Researcher: The target is a RidA family protein from Paracoccaceae: MTKTMNPKIETYSSNRPWEVTHRHSRGVSYGGIFETCLTSPSNPDGTIIGKGDLYAQTVRCYEIILETMKTAGYTPEDLVRCDVWLLDTAQYEIAARAHRDMVPETIRPVLSFIGCANFWHPDILVEVSVRAFR

The starting binder is this nanobody: QVQLQESGGGLVQAGGSLRLSCAASGITSSVRKVAWYRQTPGKQRERIAIIYPVGYPEYVDSVKGRFTISRDDAKNTMYLQMNSLIPEDTAVYYCNLILFNSPSTDEFWGRGTQVTVSS

Folding the sequences together gives this model.
């Protein structure tokens, strides 16, 4: 956990190289709200996993997010929003399955599947962002 | 081929403790959901504790505060620590493993271990 100059805002890292290089956080919390930026399906060293495998990539995005939430003191019960960005929205059901597998069955955040033109790495098929509240 | 083997069951006096273990073999996936169920004669199997993939546990009210589910992914073993046992905890306890594989999800069950709590 890293605090900013504004003591009401806390920041959290997933220890990926671009967080240092581009001076951004994986997640932030303020006033009971936790939120992330779009999260890529990466290894800690910054390599992208699961080339060609939308399910594996979506699972990895959720793993990074949920681990960051845990560090921040949030649980899956606190999820209010999941936004899933896809290269190919025709494949959305595969990403939806990963969502159902990673989020407890009693937790019902808003969930959106959004199409985009591309991501920063050619192997990325999906990125996910979330918001939580407690 | 994934196989699950429970151990640690037995007879215990009310107020006592037991630790159940479930050893898994043949696992090739790291993304998993693990649970403990129990069943008394004539009743349906009840899920009493679960750990979701990133280690988030949930319990049914009847065991919350008394039972603790845990896992050791390096050993492919999961545990149920049962404290403050009461006669109503008497049941066959089953471990349950769900592996998240593409394109399907695979579910596995152990054979069960008897826990008997005497008054």
């Amino acid at each position: 956990m890293t605090k900013t100059m504004n003591p009401k805002i806390e920041t959290y890292s997933s220890n990926r190289p671009w967080e240092v290089t581009h001076r951004h956080s994986r997640g932030v919390s303020y006033g009971g709200i936790f939120e992330t930026c779009l999260t890529s399906p990466s290894n800690p060293d910054g390599t992208i996993i699961g080339k060609g495998d939308l399910y594996a990539q979506t699972v990895r995005c959720y793993e990074i997010i949920l681990e960051t939430m845990k560090t921040a003191g949030y649980t899956p019960e606190d999820l209010v929003r999941c936004d899933v960005w896809l290269l190919d929205t025709a494949q959305y059901e595969i990403a939806a399955r990963a969502h159902r597998d990673m989020v407890p069955e009693t937790i019902r955040p808003v969930l959106s599947f959004i199409g985009c033109a591309n991501f920063w790495h050619p192997d990325i098929l999906v990125e996910v962002s979330v918001r939580a509240f407690r | 081929q994934v196989q699950l083997q429970e151990s640690g069951g037995g007879l215990v006096q009310a107020g006592g403790s037991l630790r159940l273990s479930c050893a898994a073999s043949g696992i090739t996936s790291s993304v998993r959901k693990v649970a403990w169920y129990r069943q008394t004669p004539g009743k349906q199997r009840e899920r009493i504790a679960i750990i979701y993939p990133v280690g988030y546990p949930e319990y049914v009210d009847s065991v919350k505060g008394r039972f603790t589910i845990s896992r050791d992914d390096a050993k492919n073993t999961m545990y149920l620590q049962m404290n403050s046992l009461i006669p109503e905890d008497t049941a066959v306890y089953y471990c349950n493993l769900i592996l998240f594989n593409s394109p399907s999800t695979d579910e596995f069950w152990g054979r069960g271990t008897q826990v008997t709590v005497s008054s």

Where is the site?

Modeller: It is mostly helical, including target Tyr55, Val59, Leu66, Lys70, Glu77, Arg97 and Asp101, with loop residues such as Pro104 and Glu105. All structures and binding effects here are computed predictions rather than laboratory measurements. Numbering runs sequentially along each chain, not by an antibody scheme.

Researcher: Each trial alters the parent, the best nanobody so far. What does p.Tyr56Leu do in CDR2?

Modeller: It ranks lower than the start. Neither design has a reliable placement on the target, so contacts cannot explain why.

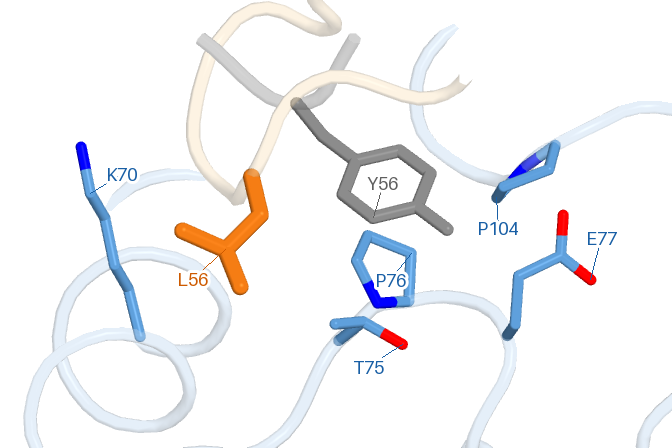
Substitution p.Tyr56Leu near target Thr75, Pro76 and Glu77, with the old side chain gray, the new one orange and target residues blue. Each close-up shows one of several predicted models, with close polar atoms joined by dashes; the text follows the consensus of the predictions, so the two can differ.

Researcher: And p.Thr105Ile in CDR3?

Modeller: Computed binding goes down, again without a trustworthy interface to interpret. The start remains the parent.

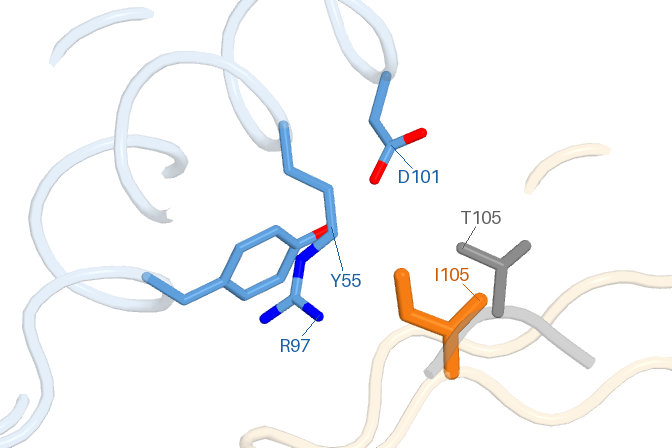
Substitution p.Thr105Ile with target Tyr55, Arg97 and Asp101.

Researcher: What about p.Phe100Gly, also in CDR3?

Modeller: It ranks far higher and becomes the parent. The nanobody now has a credible placement, with its Gly100 just grazing target Tyr55 and Asp101. Glycine offers little contact itself, so the gain may come from removing an obstructing ring or letting the loop bend differently.

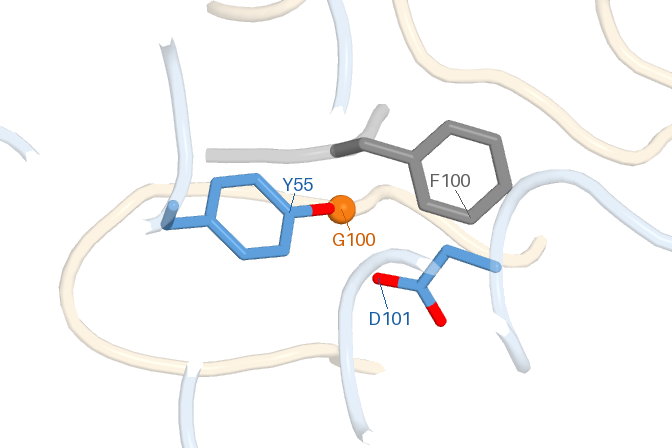
Substitution p.Phe100Gly with target Tyr55 and Asp101.

Researcher: How does p.Tyr52Met in CDR2 fare with p.Asn101Tyr in CDR3?

Modeller: The pair is predicted to be very damaging. In the parent, Tyr52 rests against target Pro104 and hydrogen-bonds to target Glu105, while binder Asn101 makes a backbone hydrogen bond to target Arg97. The variant has no dependable placement. Methionine lacks the ring and hydroxyl, and tyrosine may crowd CDR3, but their effects cannot be separated.

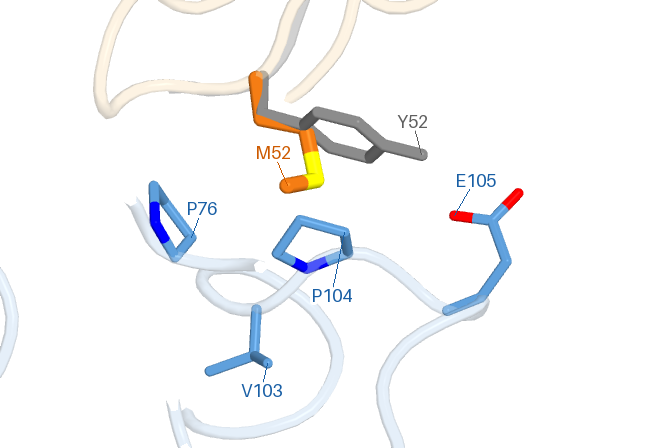
Substitution p.Tyr52Met, overlaid on the parent's pose, with target Pro104 and Glu105.

Researcher: What of p.Pro57Ala in CDR2 with p.Glu107Ser in CDR3?

Modeller: Computed binding goes up, and both are carried forward. Neither position touches the target consistently, before or after. Elsewhere, binder Arg32 gains a hydrogen bond to target Tyr55 and replaces binder Val31 against target Val59. Binder Thr105 gains packing against target Arg97, while binder Ser102 loses its hydrogen bond to target Asp53. The loops seem to resettle, through either substitution or both.

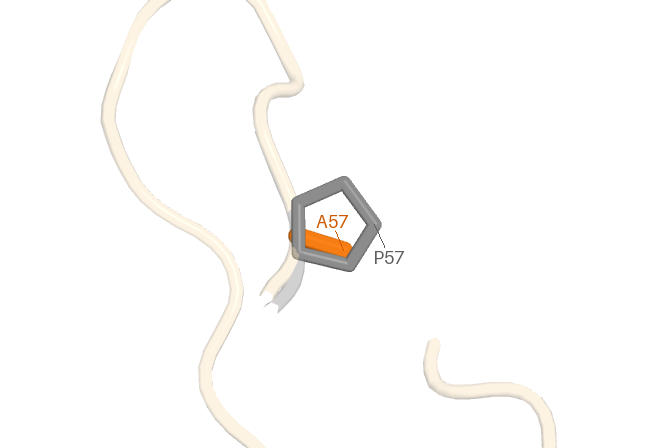
Substitution p.Pro57Ala, with no target residue near enough to draw.

Researcher: And p.Thr105Lys?

Modeller: It ranks far worse. Binder Thr105 packs against and hydrogen-bonds to both target Arg97 and Asp101. Lysine keeps no lasting contact, and binder Ser104 also loses its backbone bond to that arginine. A short polar side chain probably fits where a long one cannot.

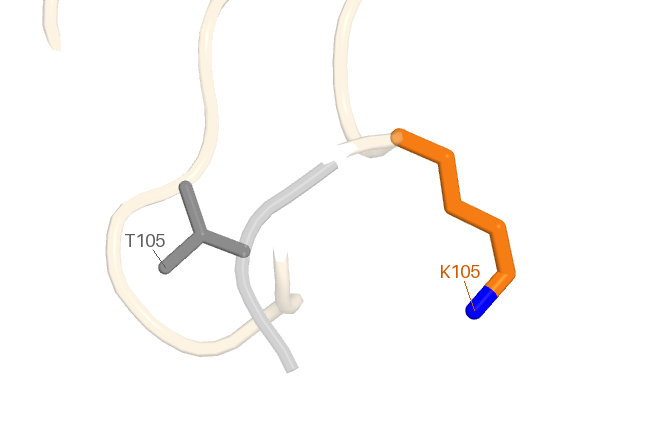
Substitution p.Thr105Lys, with the parent overlaid on the new pose and no target residue within drawing range.

Researcher: What happens with p.Glu58Ala in CDR2 plus p.Ser102Gly in CDR3?

Modeller: Together they are expected to help, giving a new parent. Binder Glu58 sits near target Glu77, so alanine, which makes no stable contact, plausibly relieves repulsion between negative charges. Binder Gly102 keeps serine's backbone bond to target Arg97, while binder Tyr56 loses contact with target Pro104. Neither substitution can be credited alone.

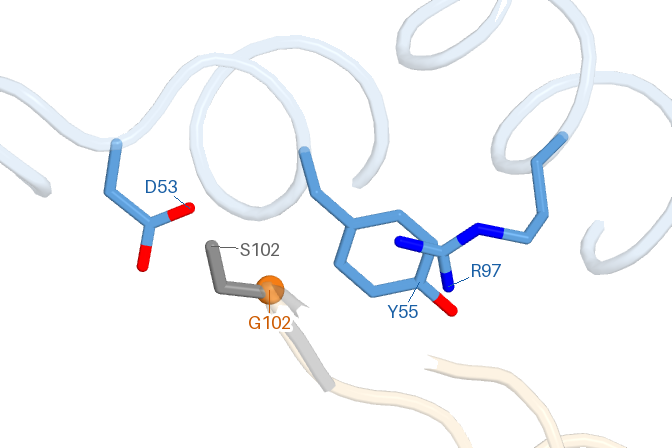
Substitution p.Ser102Gly with target Asp53, Tyr55 and Arg97.

Researcher: How about p.Pro103Tyr and p.Thr105Trp, both in CDR3?

Modeller: Computed binding drops sharply. Binder Pro103 only brushes target Arg97, but binder Thr105 holds both that arginine and target Asp101. With two bulky aromatics, the nanobody cannot be placed reliably, perhaps because the loop no longer fits.

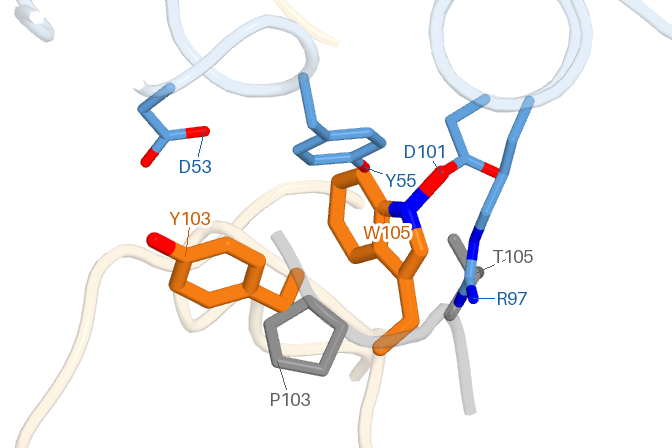
Substitutions p.Pro103Tyr and p.Thr105Trp with target Tyr55, Arg97 and Asp101.

Researcher: What does p.Tyr52Gly do?

Modeller: It ranks far lower. Glycine removes the ring lying against target Pro104 and the group able to bond with target Glu105, and no convincing placement remains. This suggests the tyrosine is an anchor.

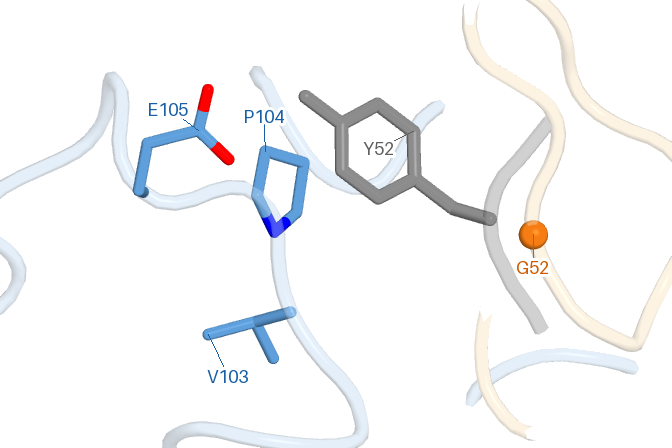
Substitution p.Tyr52Gly, overlaid on the parent's pose, with target Val103, Pro104 and Glu105.

Researcher: And p.Asp106Arg in CDR3?

Modeller: It is expected to hurt badly. Neither residue contacts the target steadily, yet binder Arg32 loses its hold on target Tyr55, Val59 and Asp101, and binder Val31 packs there instead. The charge reversal may disturb the loops indirectly, though the contacts do not show how.

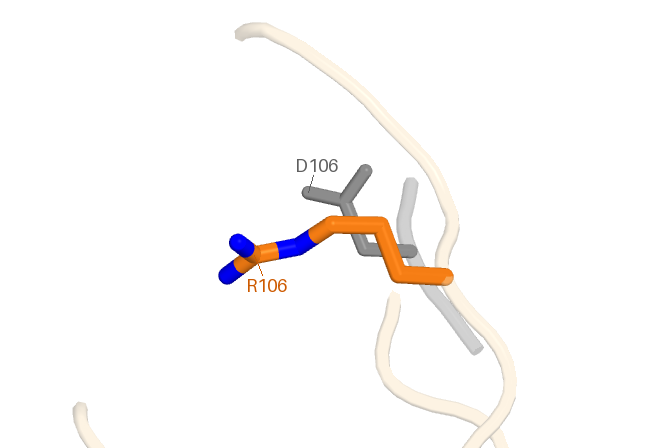
Substitution p.Asp106Arg, with no target residue close enough to show.

Researcher: What about p.Arg32Lys in CDR1 with p.Tyr52Trp?

Modeller: That combination ranks far worse. Tryptophan preserves tyrosine's contacts with target Pro104 and Glu105, but lysine loses arginine's with target Tyr55, Val59 and Asp101. Binder Lys33 also lets go of target Arg100 and Asp101, and binder Asn101 of target Arg97. Lysine may be a poor stand-in for arginine's flat, hydrogen-bonding tip, although the larger tryptophan could also shift the nanobody.

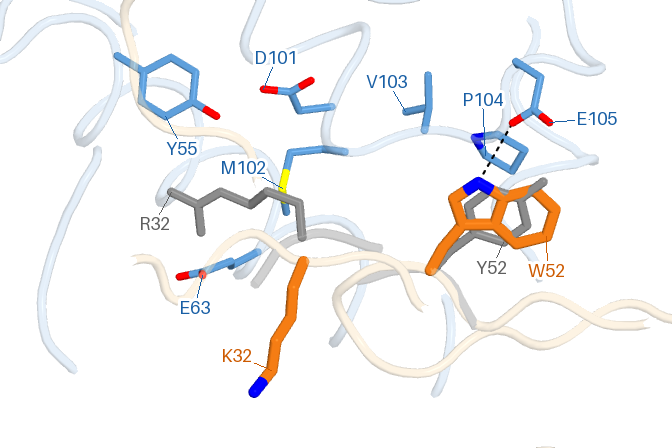
Substitutions p.Arg32Lys and p.Tyr52Trp with target Tyr55, Asp101, Pro104 and Glu105.

Researcher: How does p.Ser104Pro fare in CDR3?

Modeller: It is predicted to be severely damaging. Serine's backbone bond to target Arg97 disappears, and proline makes no lasting contact, possibly because its ring constrains the loop. Binder Arg32 loses its contacts too, and new packing by binder Val31, Val54 and Tyr56 does not compensate.

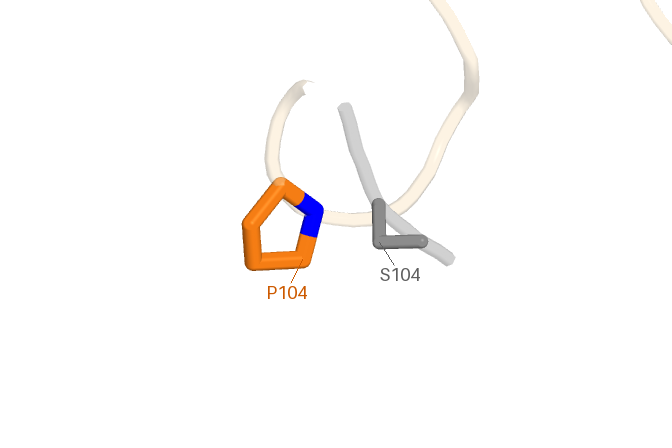
Substitution p.Ser104Pro, with the parent overlaid on the new pose and no target residue near enough to draw.

Researcher: And p.Tyr52Arg with p.Asn101Thr?

Modeller: Computed binding falls steeply. The parent's Tyr52 engages target Pro104 and Glu105, and its Asn101 bonds to target Arg97, whereas the variant's placement is uncertain. Arginine could in principle pair with that glutamate, but nothing here supports it, and either substitution may be responsible.

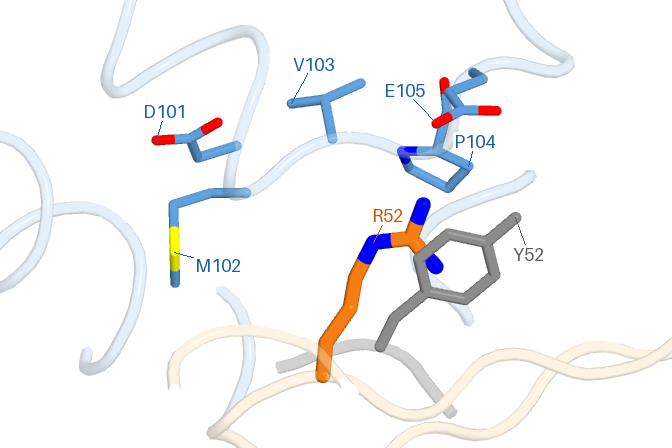
Substitution p.Tyr52Arg with target Asp101, Pro104 and Glu105.

Researcher: What comes of p.Pro103Ile with p.Thr105Arg?

Modeller: They rank far lower. Binder Ile103 gains a backbone bond to target Arg97, and binder Arg105 forms a salt bridge with target Asp101. However, threonine's grip on target Arg97 goes, as do binder Arg32's contacts. The new interactions apparently cost more than they return.

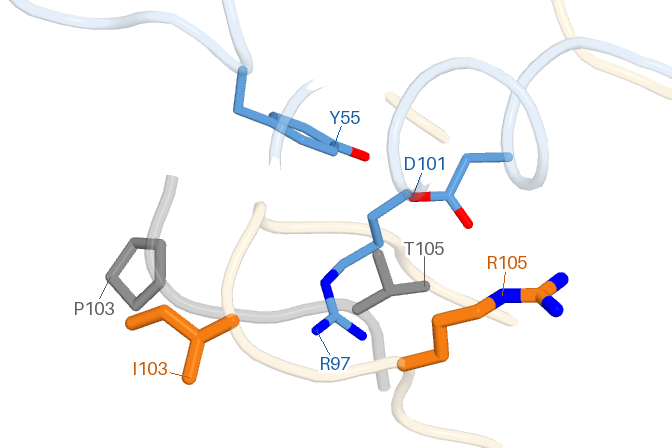
Substitutions p.Pro103Ile and p.Thr105Arg with target Tyr55, Arg97 and Asp101.

Researcher: What about p.Tyr56Ala?

Modeller: It is expected to hurt greatly. Binder Tyr56 lies against target Thr75, Pro76 and Glu77, and with alanine there is no reliable placement. Since leucine also ranks lower in the starting design, the broad aromatic side chain probably matters.

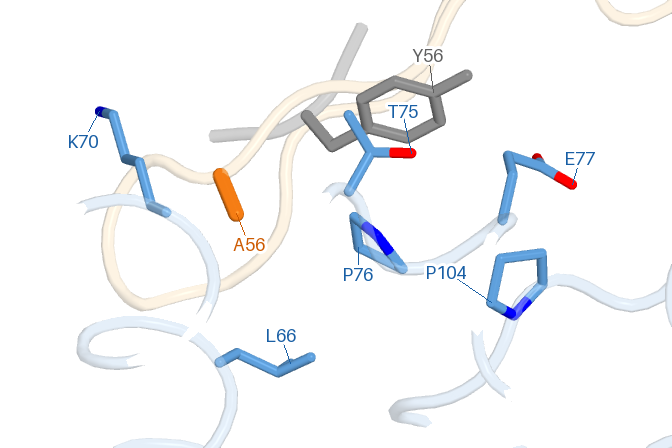
Substitution p.Tyr56Ala with target Thr75, Pro76 and Glu77.

Researcher: Which design ranks best overall?

Modeller: The one carrying p.Pro57Ala, p.Glu58Ala, p.Phe100Gly, p.Ser102Gly and p.Glu107Ser. It ranks far higher than the start and has a confidently predicted interface: QVQLQESGGGLVQAGGSLRLSCAASGITSSVRKVAWYRQTPGKQRERIAIIYPVGYAAYVDSVKGRFTISRDDAKNTMYLQMNSLIPEDTAVYYCNLILGNGPSTDSFWGRGTQVTVSS

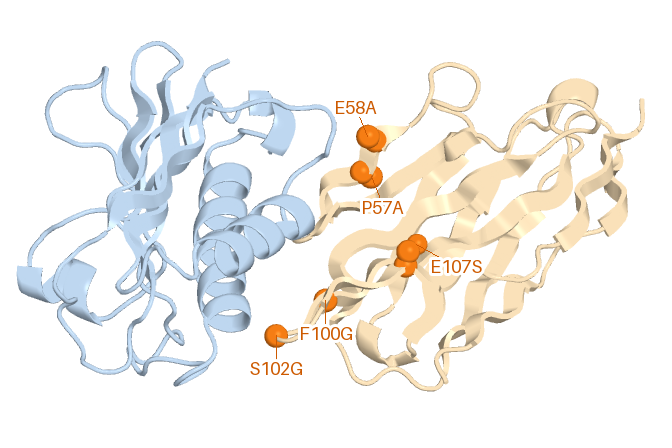
The final complex, with the target pale blue, the binder pale orange and side chains differing from the start as orange spheres.

Researcher: What does this target want from a binder?

Modeller: The predictions favor arginine at binder position 32 against target Tyr55, Val59 and Asp101, tyrosine at 52 against target Pro104 and Glu105, and tyrosine at 56 around target Pro76. In CDR3 they favor glycine at 100, a small polar threonine at 105 engaging target Arg97 and Asp101, and backbone bonds from 101, 102 and 104 to that arginine. Binder Lys33, Pro53 and Val54 add contacts, and framework Arg47 forms a salt bridge with target Glu105, though no trial varies them.

The predictions argue against larger side chains at binder positions 100 and 105, proline at 104, arginine at 106 and trimming either tyrosine. More tentatively, they favor keeping negative charge away from target Glu77.